Designing a minibinder against a Planctomycetaceae cupin

The target is a cupin from a Planctomycetaceae bacterium.

Target sequence: MALGPVDKTKCTHRTIFPGVDIYTKAGNEMMVSLVEFQPGAVVEEHEHPHEQVGTVVQGRARFIVDGVENVLGPGDMYVIPGGVRHKVVALDEPVTAFDVFHPIREDYL

Starting binder sequence: SAERERRKREVRAEYAPKLRAVSDKMYDVGLQLQELNAGDDGLSEGERERRRRELYARLEELIAESRRLYEEKYAILRALN

In silico complex, binder last:
Amino acid sequence: MALGPVDKTKCTHRTIFPGVDIYTKAGNEMMVSLVEFQPGAVVEEHEHPHEQVGTVVQGRARFIVDGVENVLGPGDMYVIPGGVRHKVVALDEPVTAFDVFHPIREDYL
Amino acid sequence: SAERERRKREVRAEYAPKLRAVSDKMYDVGLQLQELNAGDDGLSEGERERRRRELYARLEELIAESRRLYEEKYAILRALN
């Protein structure tokens, strides 16, 4: 059945690192993820086979992707191909980011 | 086919808790790094750096385990297509 509008109450919620909460929902092929960081919260370096693209919605964060660091803020976009190591560090304010994964991360269902 | 989809669901159900367990351990490493970086632990600069290196080495082990589990899962799922 096709999904209509989705808000956080329709999502699976996980705390993946201290101060980092995600809210996820899958379609047929892709998964959306709203990510909320407390100030200074860290998604420690990791990788996964799923390609991840997204944007910062609010706040500023340091994105280290394949060893290259950039500070991203609202409206900045990123592409993280599958298997690429990445780390994210929220700066001195809360950060909201919006991600899409392909394929679906079944562990987040 | 219904049988193929059932087998895929069984594979996903087998691997999900294994991957979740690795994620939980990565969360714990993250917590220990946060506590170490907070700095009120009485450690010398050298001991703090040694502990940090140990935590990052542990994280590398968990990343490798996660990669192996994903590779295994997707190899099985591809064989069922």

All structures and binding effects described here are predicted by computer, and none has been measured in a laboratory.

Engineered into the starting binder, our initial template, the G30K replacement is predicted to loosen binding sharply. Gly30, in the binder's first helix, lies just within reach of the target's Phe17, Pro18 and Glu44. With lysine there, the model finds no convincing way to seat the binder. Glycine has no side chain, so the likely explanation is that the surfaces come too close here to admit a long one.

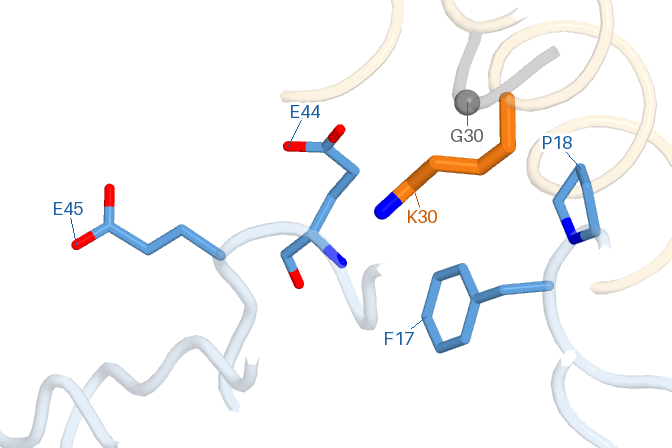
G30K near the target's Phe17, Pro18, Glu44 and Glu45, with the old residue in gray, the new one in orange and target residues in blue. Dashes in these pictures mark polar contacts in a single prediction; some don't hold up in repeat predictions, and the text doesn't count them.

With Y27W, the modelled complex seems more loosely bound than the template. The binder's Tyr27, also in the first helix, lies against the target's Thr15, Ile16, Phe17 and Pro18. Tryptophan meets the same residues, so the contacts do not explain the loss. Its larger ring may simply fit this stretch less comfortably.

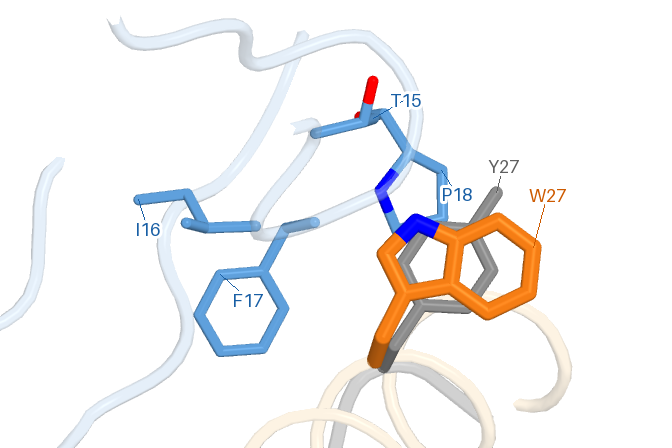
Y27W beside the target's Thr15, Ile16, Phe17 and Pro18.

G30F raises a flag for a large predicted loss of affinity. The binder's glycine only grazes the target's Phe17 and Pro18, and an aromatic ring could in principle stack against them, but this design yields no reliable bound arrangement. Since a charged chain and a hydrophobic ring fare equally badly, lack of room is the simplest inference.

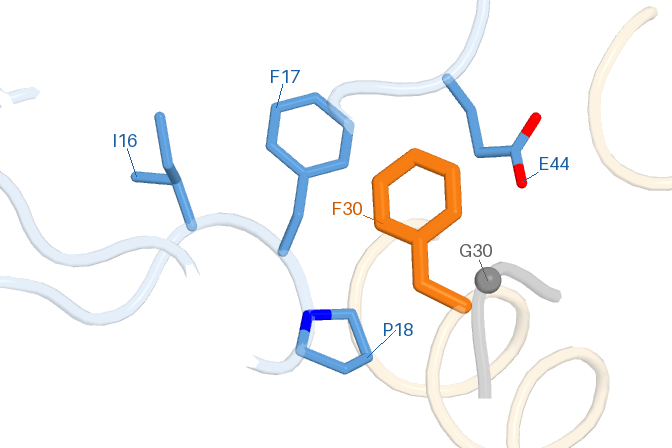
G30F with the target's Ile16, Phe17, Pro18 and Glu44.

Relative to the template, A16I is predicted to leave complex formation essentially unaffected. Ala16, in the binder's first helix, just brushes the target's Asp107, whereas isoleucine rests against Glu106 and Leu109. Elsewhere, the binder's Tyr56 picks up the target's Glu44, while the binder's Arg12 stops packing against Glu106. These changes may offset one another, and the template keeps its alanine.

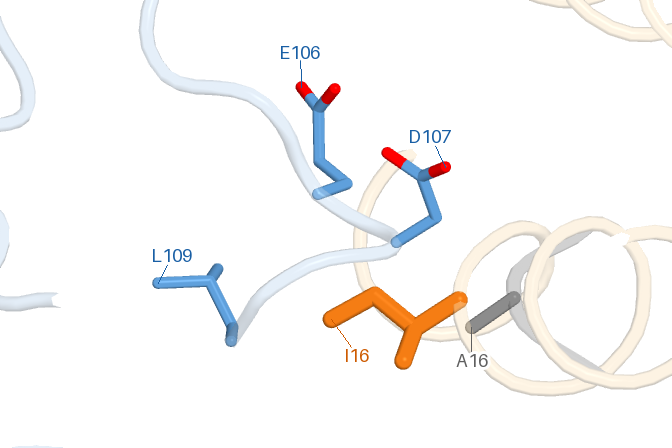
A16I near the target's Glu106, Asp107 and Leu109.

The binder is next changed by L31M, and what follows for predicted binding is no net effect. Leu31 in the first helix touches the target's Pro18, and methionine, a more flexible hydrophobic residue of similar size, does the same. The binder's Leu19 loses touch with the target's Asp107 at little apparent cost. The replacement is not kept.

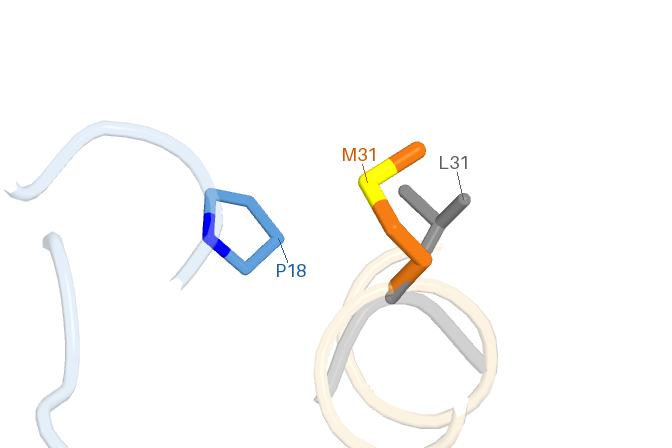
L31M next to the target's Pro18.

Built into the template, L31K tightens predicted binding. Lysine leans on the target's Pro18 just as leucine did, and the binder's Leu19 again parts from the target's Asp107. Methionine showed the same pattern without a gain, so the contacts cannot account for the difference. Perhaps lysine suits a partly exposed spot, covering the proline with its carbon chain while its charged tip stays in water. This design becomes the template.

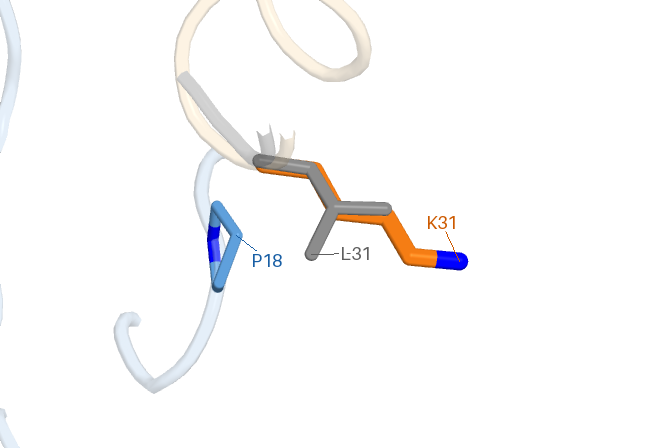
L31K next to the target's Pro18.

With Q34L, the complex is expected to be more loosely bound. Gln34, further along the binder's first helix, makes only glancing contact with the target's Pro18, and leucine settles against it. The binder's Leu19 and Arg20 also gain contact with the target's Asp107 and Arg14, respectively. Added contact does not explain a loss, though this position may prefer a polar residue because it is largely exposed. Glutamine stays.

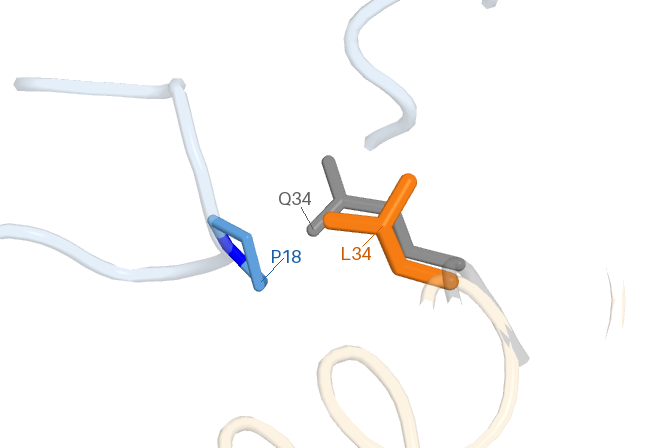
Q34L beside the target's Pro18.

The flag on A16L reads as probably no change in computed affinity. In the current template, the binder's Ala16 has no consistent partner on the target, while leucine reaches Asp107. A hydrophobic side chain presumably earns little by resting against an acidic residue, and the template is unchanged.

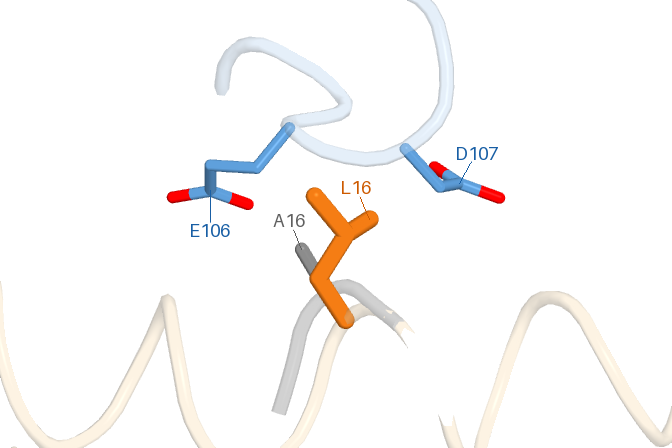
A16L near the target's Glu106 and Asp107.

Compared with the template, Y70M is predicted to strongly disfavor complex formation. Tyr70, in the binder's second helix, lies across the target loop of His48, Pro49 and His50. Methionine keeps the last two but loses His48, and the binder's Ile63 comes away from the target's Arg85. New contacts from the binder's Arg20 to the target's Arg14, and from the binder's Tyr56 and Leu59 to the target's Glu44, do not compensate. A broad, flat ring probably matches this loop better than a narrow chain does.

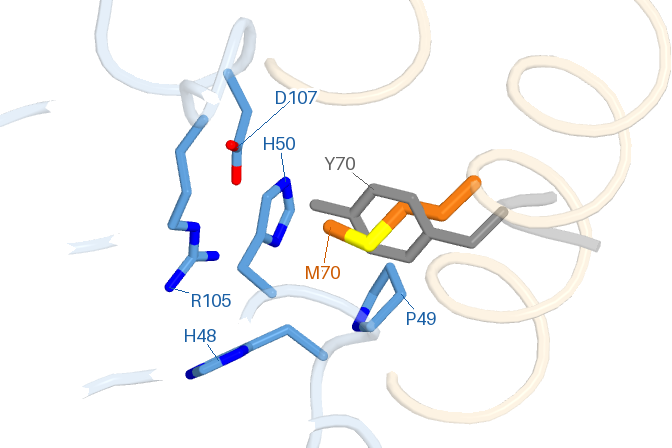
Y70M with the target's His48, Pro49, His50, Arg105 and Asp107.

The template is altered by R67A, and the predicted result is severely impaired binding. Arg67, in the binder's second helix, forms a salt bridge with the target's Glu47. Alanine is short and uncharged, and scarcely reaches that residue. With no other contact changes in view, the lost charge pair is the likely cause.

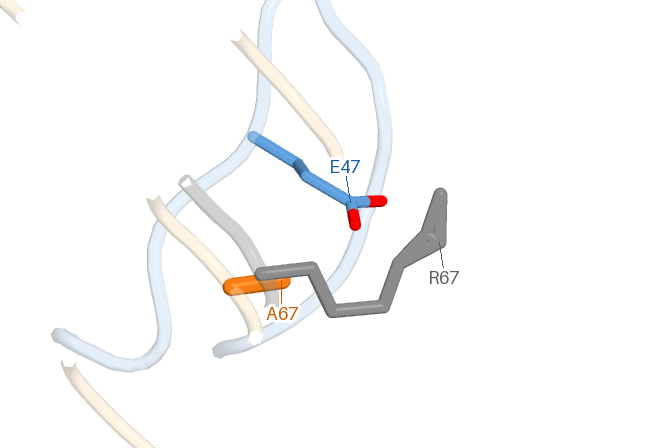
R67A opposite the target's Glu47.

Introduced into the template, I63K greatly weakens modelled binding. Ile63 sits one helical turn from Arg67 on the binder and nestles against the target's His46, Glu47 and Arg85. The lysine design has no dependable docked structure, so its contacts cannot be read. Plausibly, it puts a charge in a sheltered spot that needs a compact hydrophobic group, and close to the positive Arg85 as well.

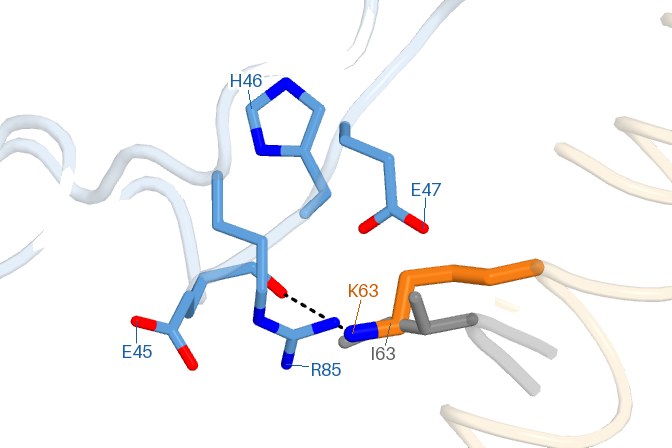
I63K among the target's Glu45, His46, Glu47 and Arg85.

With S23Q, the predicted complex seems more tightly bound. Ser23, in the binder's first helix, makes no lasting contact with the target. The longer glutamine spans the gap and hydrogen bonds to the backbone of the target's Ile16. That residue lies in a strand, where exposed backbone groups can make good partners for an amide. The binder's Leu19 and Arg20 also come to rest against the target's Asp107, which may contribute. The replacement joins L31K in the template.

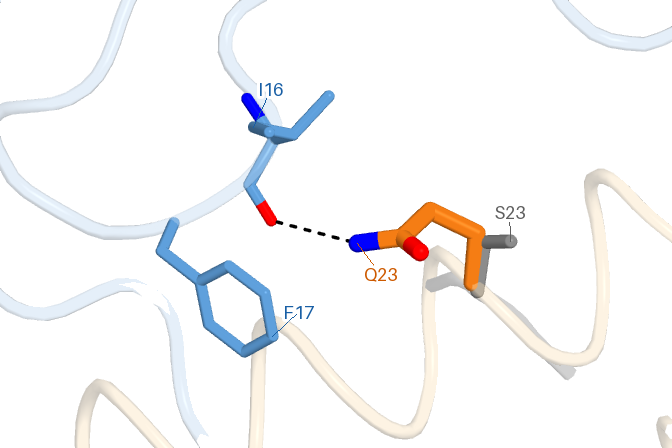
S23Q beside the target's Ile16 and Phe17.

A16V is flagged as likely neutral for predicted affinity. In the updated template, the binder's Ala16 touches the target's Glu106. Valine keeps that contact and adds Asp107, but the binder's Tyr70 loses the hydrogen bond it makes to Asp107 in this template. As with isoleucine and leucine, extra hydrophobic bulk brings no net benefit, and alanine remains.

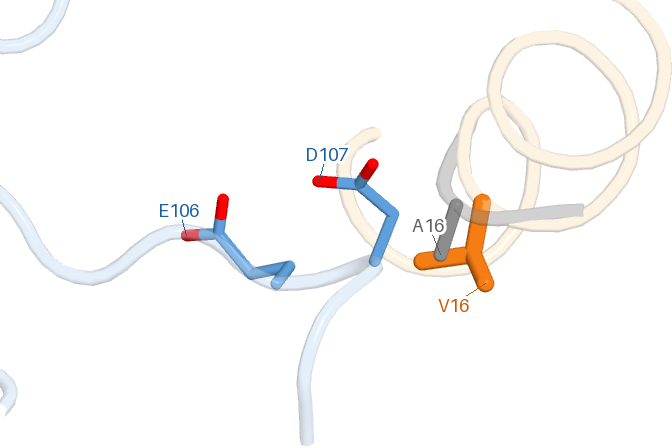
A16V near the target's Glu106 and Asp107.

Relative to the template, A16E is computed to disfavor complex formation. Where the binder's alanine sat against the target's Glu106, glutamate only skims Glu106, Asp107 and Leu109, and the binder's Arg20 loses its packing against Asp107. Because larger uncharged residues are tolerated here, repulsion from the two target acids is a more likely cause than size.

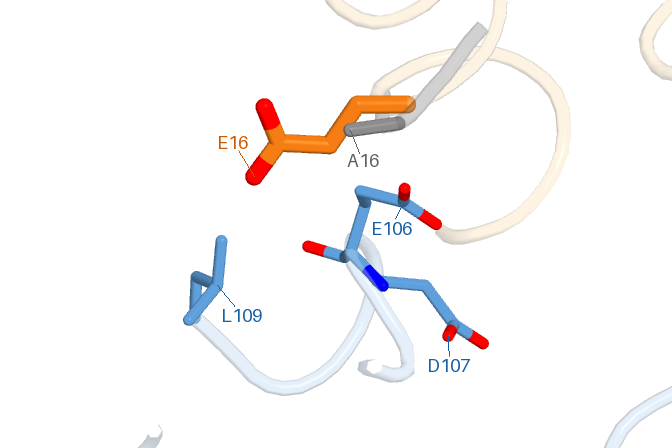
A16E facing the target's Glu106, Asp107 and Leu109.

The binder is changed by L59I, with no appreciable effect on predicted binding. Leu59, in the second helix, sits at the fringe of the target's Glu44 and Glu45, and isoleucine makes firmer contact with Glu44. Rearranging a hydrophobic side chain beside these acids seems to matter little, so the template keeps leucine.

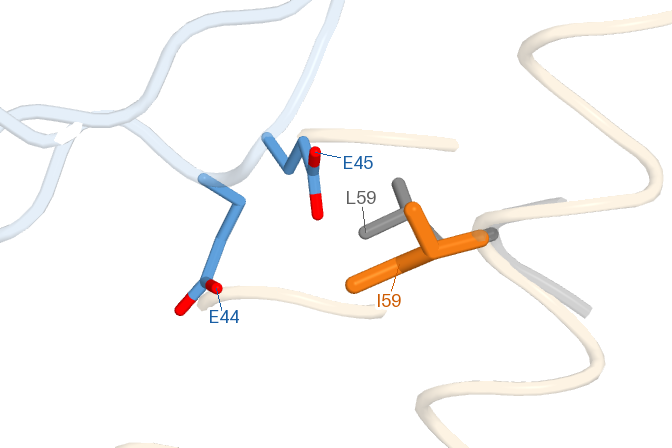
L59I near the target's Glu44 and Glu45.

Placed in the template, E60M is predicted to loosen binding substantially. Glu60, in the binder's second helix, forms a salt bridge with the target's Arg85 while lying near the like-charged Glu45. Methionine removes both the attraction and the repulsion and hardly contacts either residue. The binder's Arg20 also stops packing against the target's Asp107. The salt bridge appears to be worth much more than the nearby repulsion costs.

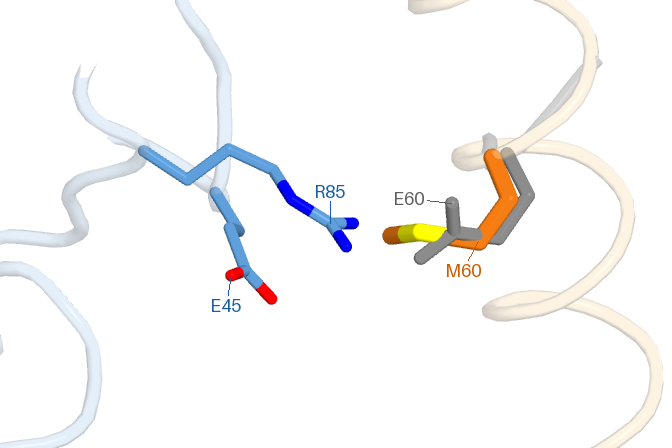
E60M opposite the target's Glu45 and Arg85.

With L33P, the modelled complex seems far more loosely bound. Leu33 in the binder's first helix presses against the target's Glu44, and proline has no steady contact with the target. Proline also lacks the backbone hydrogen that a helix uses to bond to its preceding turn, so the loss may reflect a distorted helix as much as a missing side chain.

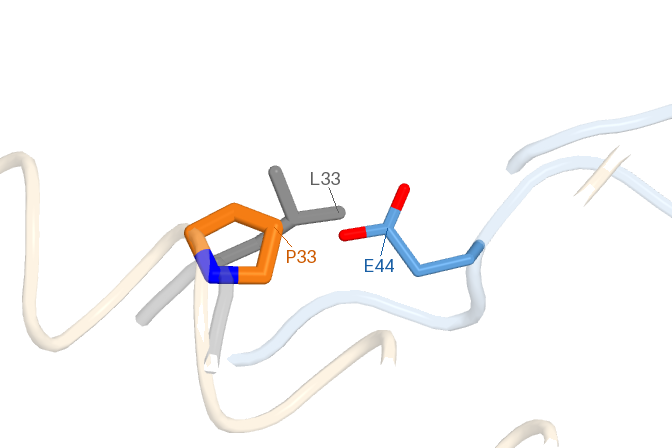
L33P near the target's Glu44.

The best design overall carries S23Q+L31K. It is predicted to bind far better than the starting binder, and its interface is modelled with confidence.

Final binder sequence: SAERERRKREVRAEYAPKLRAVQDKMYDVGKQLQELNAGDDGLSEGERERRRRELYARLEELIAESRRLYEEKYAILRALN

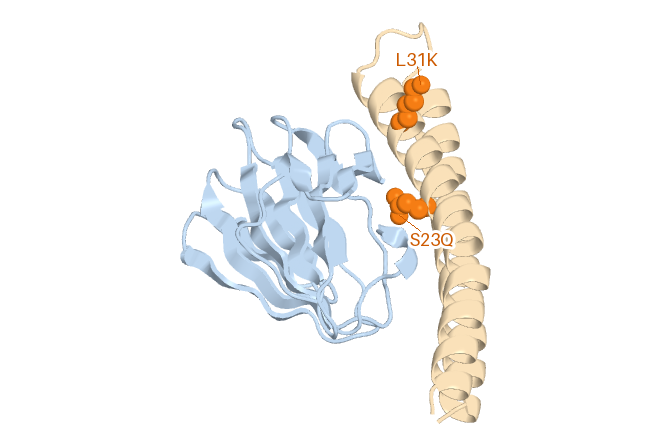
The final complex, with the target in pale blue, the binder in pale orange and the side chains that differ from the start as orange spheres.

Against this cupin, the predictions favor a first helix that lies close to the target's Thr15 to Pro18. On the binder, that means glutamine at 23 to reach the Ile16 backbone, tyrosine over tryptophan at 27, glycine at 30, and lysine at 31 beside the target's Pro18, with Leu33 meeting the target's Glu44. For the second helix, they favor an acid at 60 for the target's Arg85, a compact hydrophobic residue at 63, arginine at 67 for the target's Glu47, and tyrosine at 70 across the target's His48 to His50.

The final model also has the binder's Arg12 and Lys73 paired with the target's Glu106, Leu19 and Arg20 against the target's Asp107, Met26 against the target's Phe17, and Tyr74 against the target's Pro49 and His50, though none of these binder positions was varied. Binder positions 16 and 59 accept the hydrophobic replacements tried without gaining from them. The predictions argue against bulk at 30, an acid at 16, lysine at 63, leucine at 34, proline at 33, and giving up the ring at 70 or either salt bridge at 60 and 67.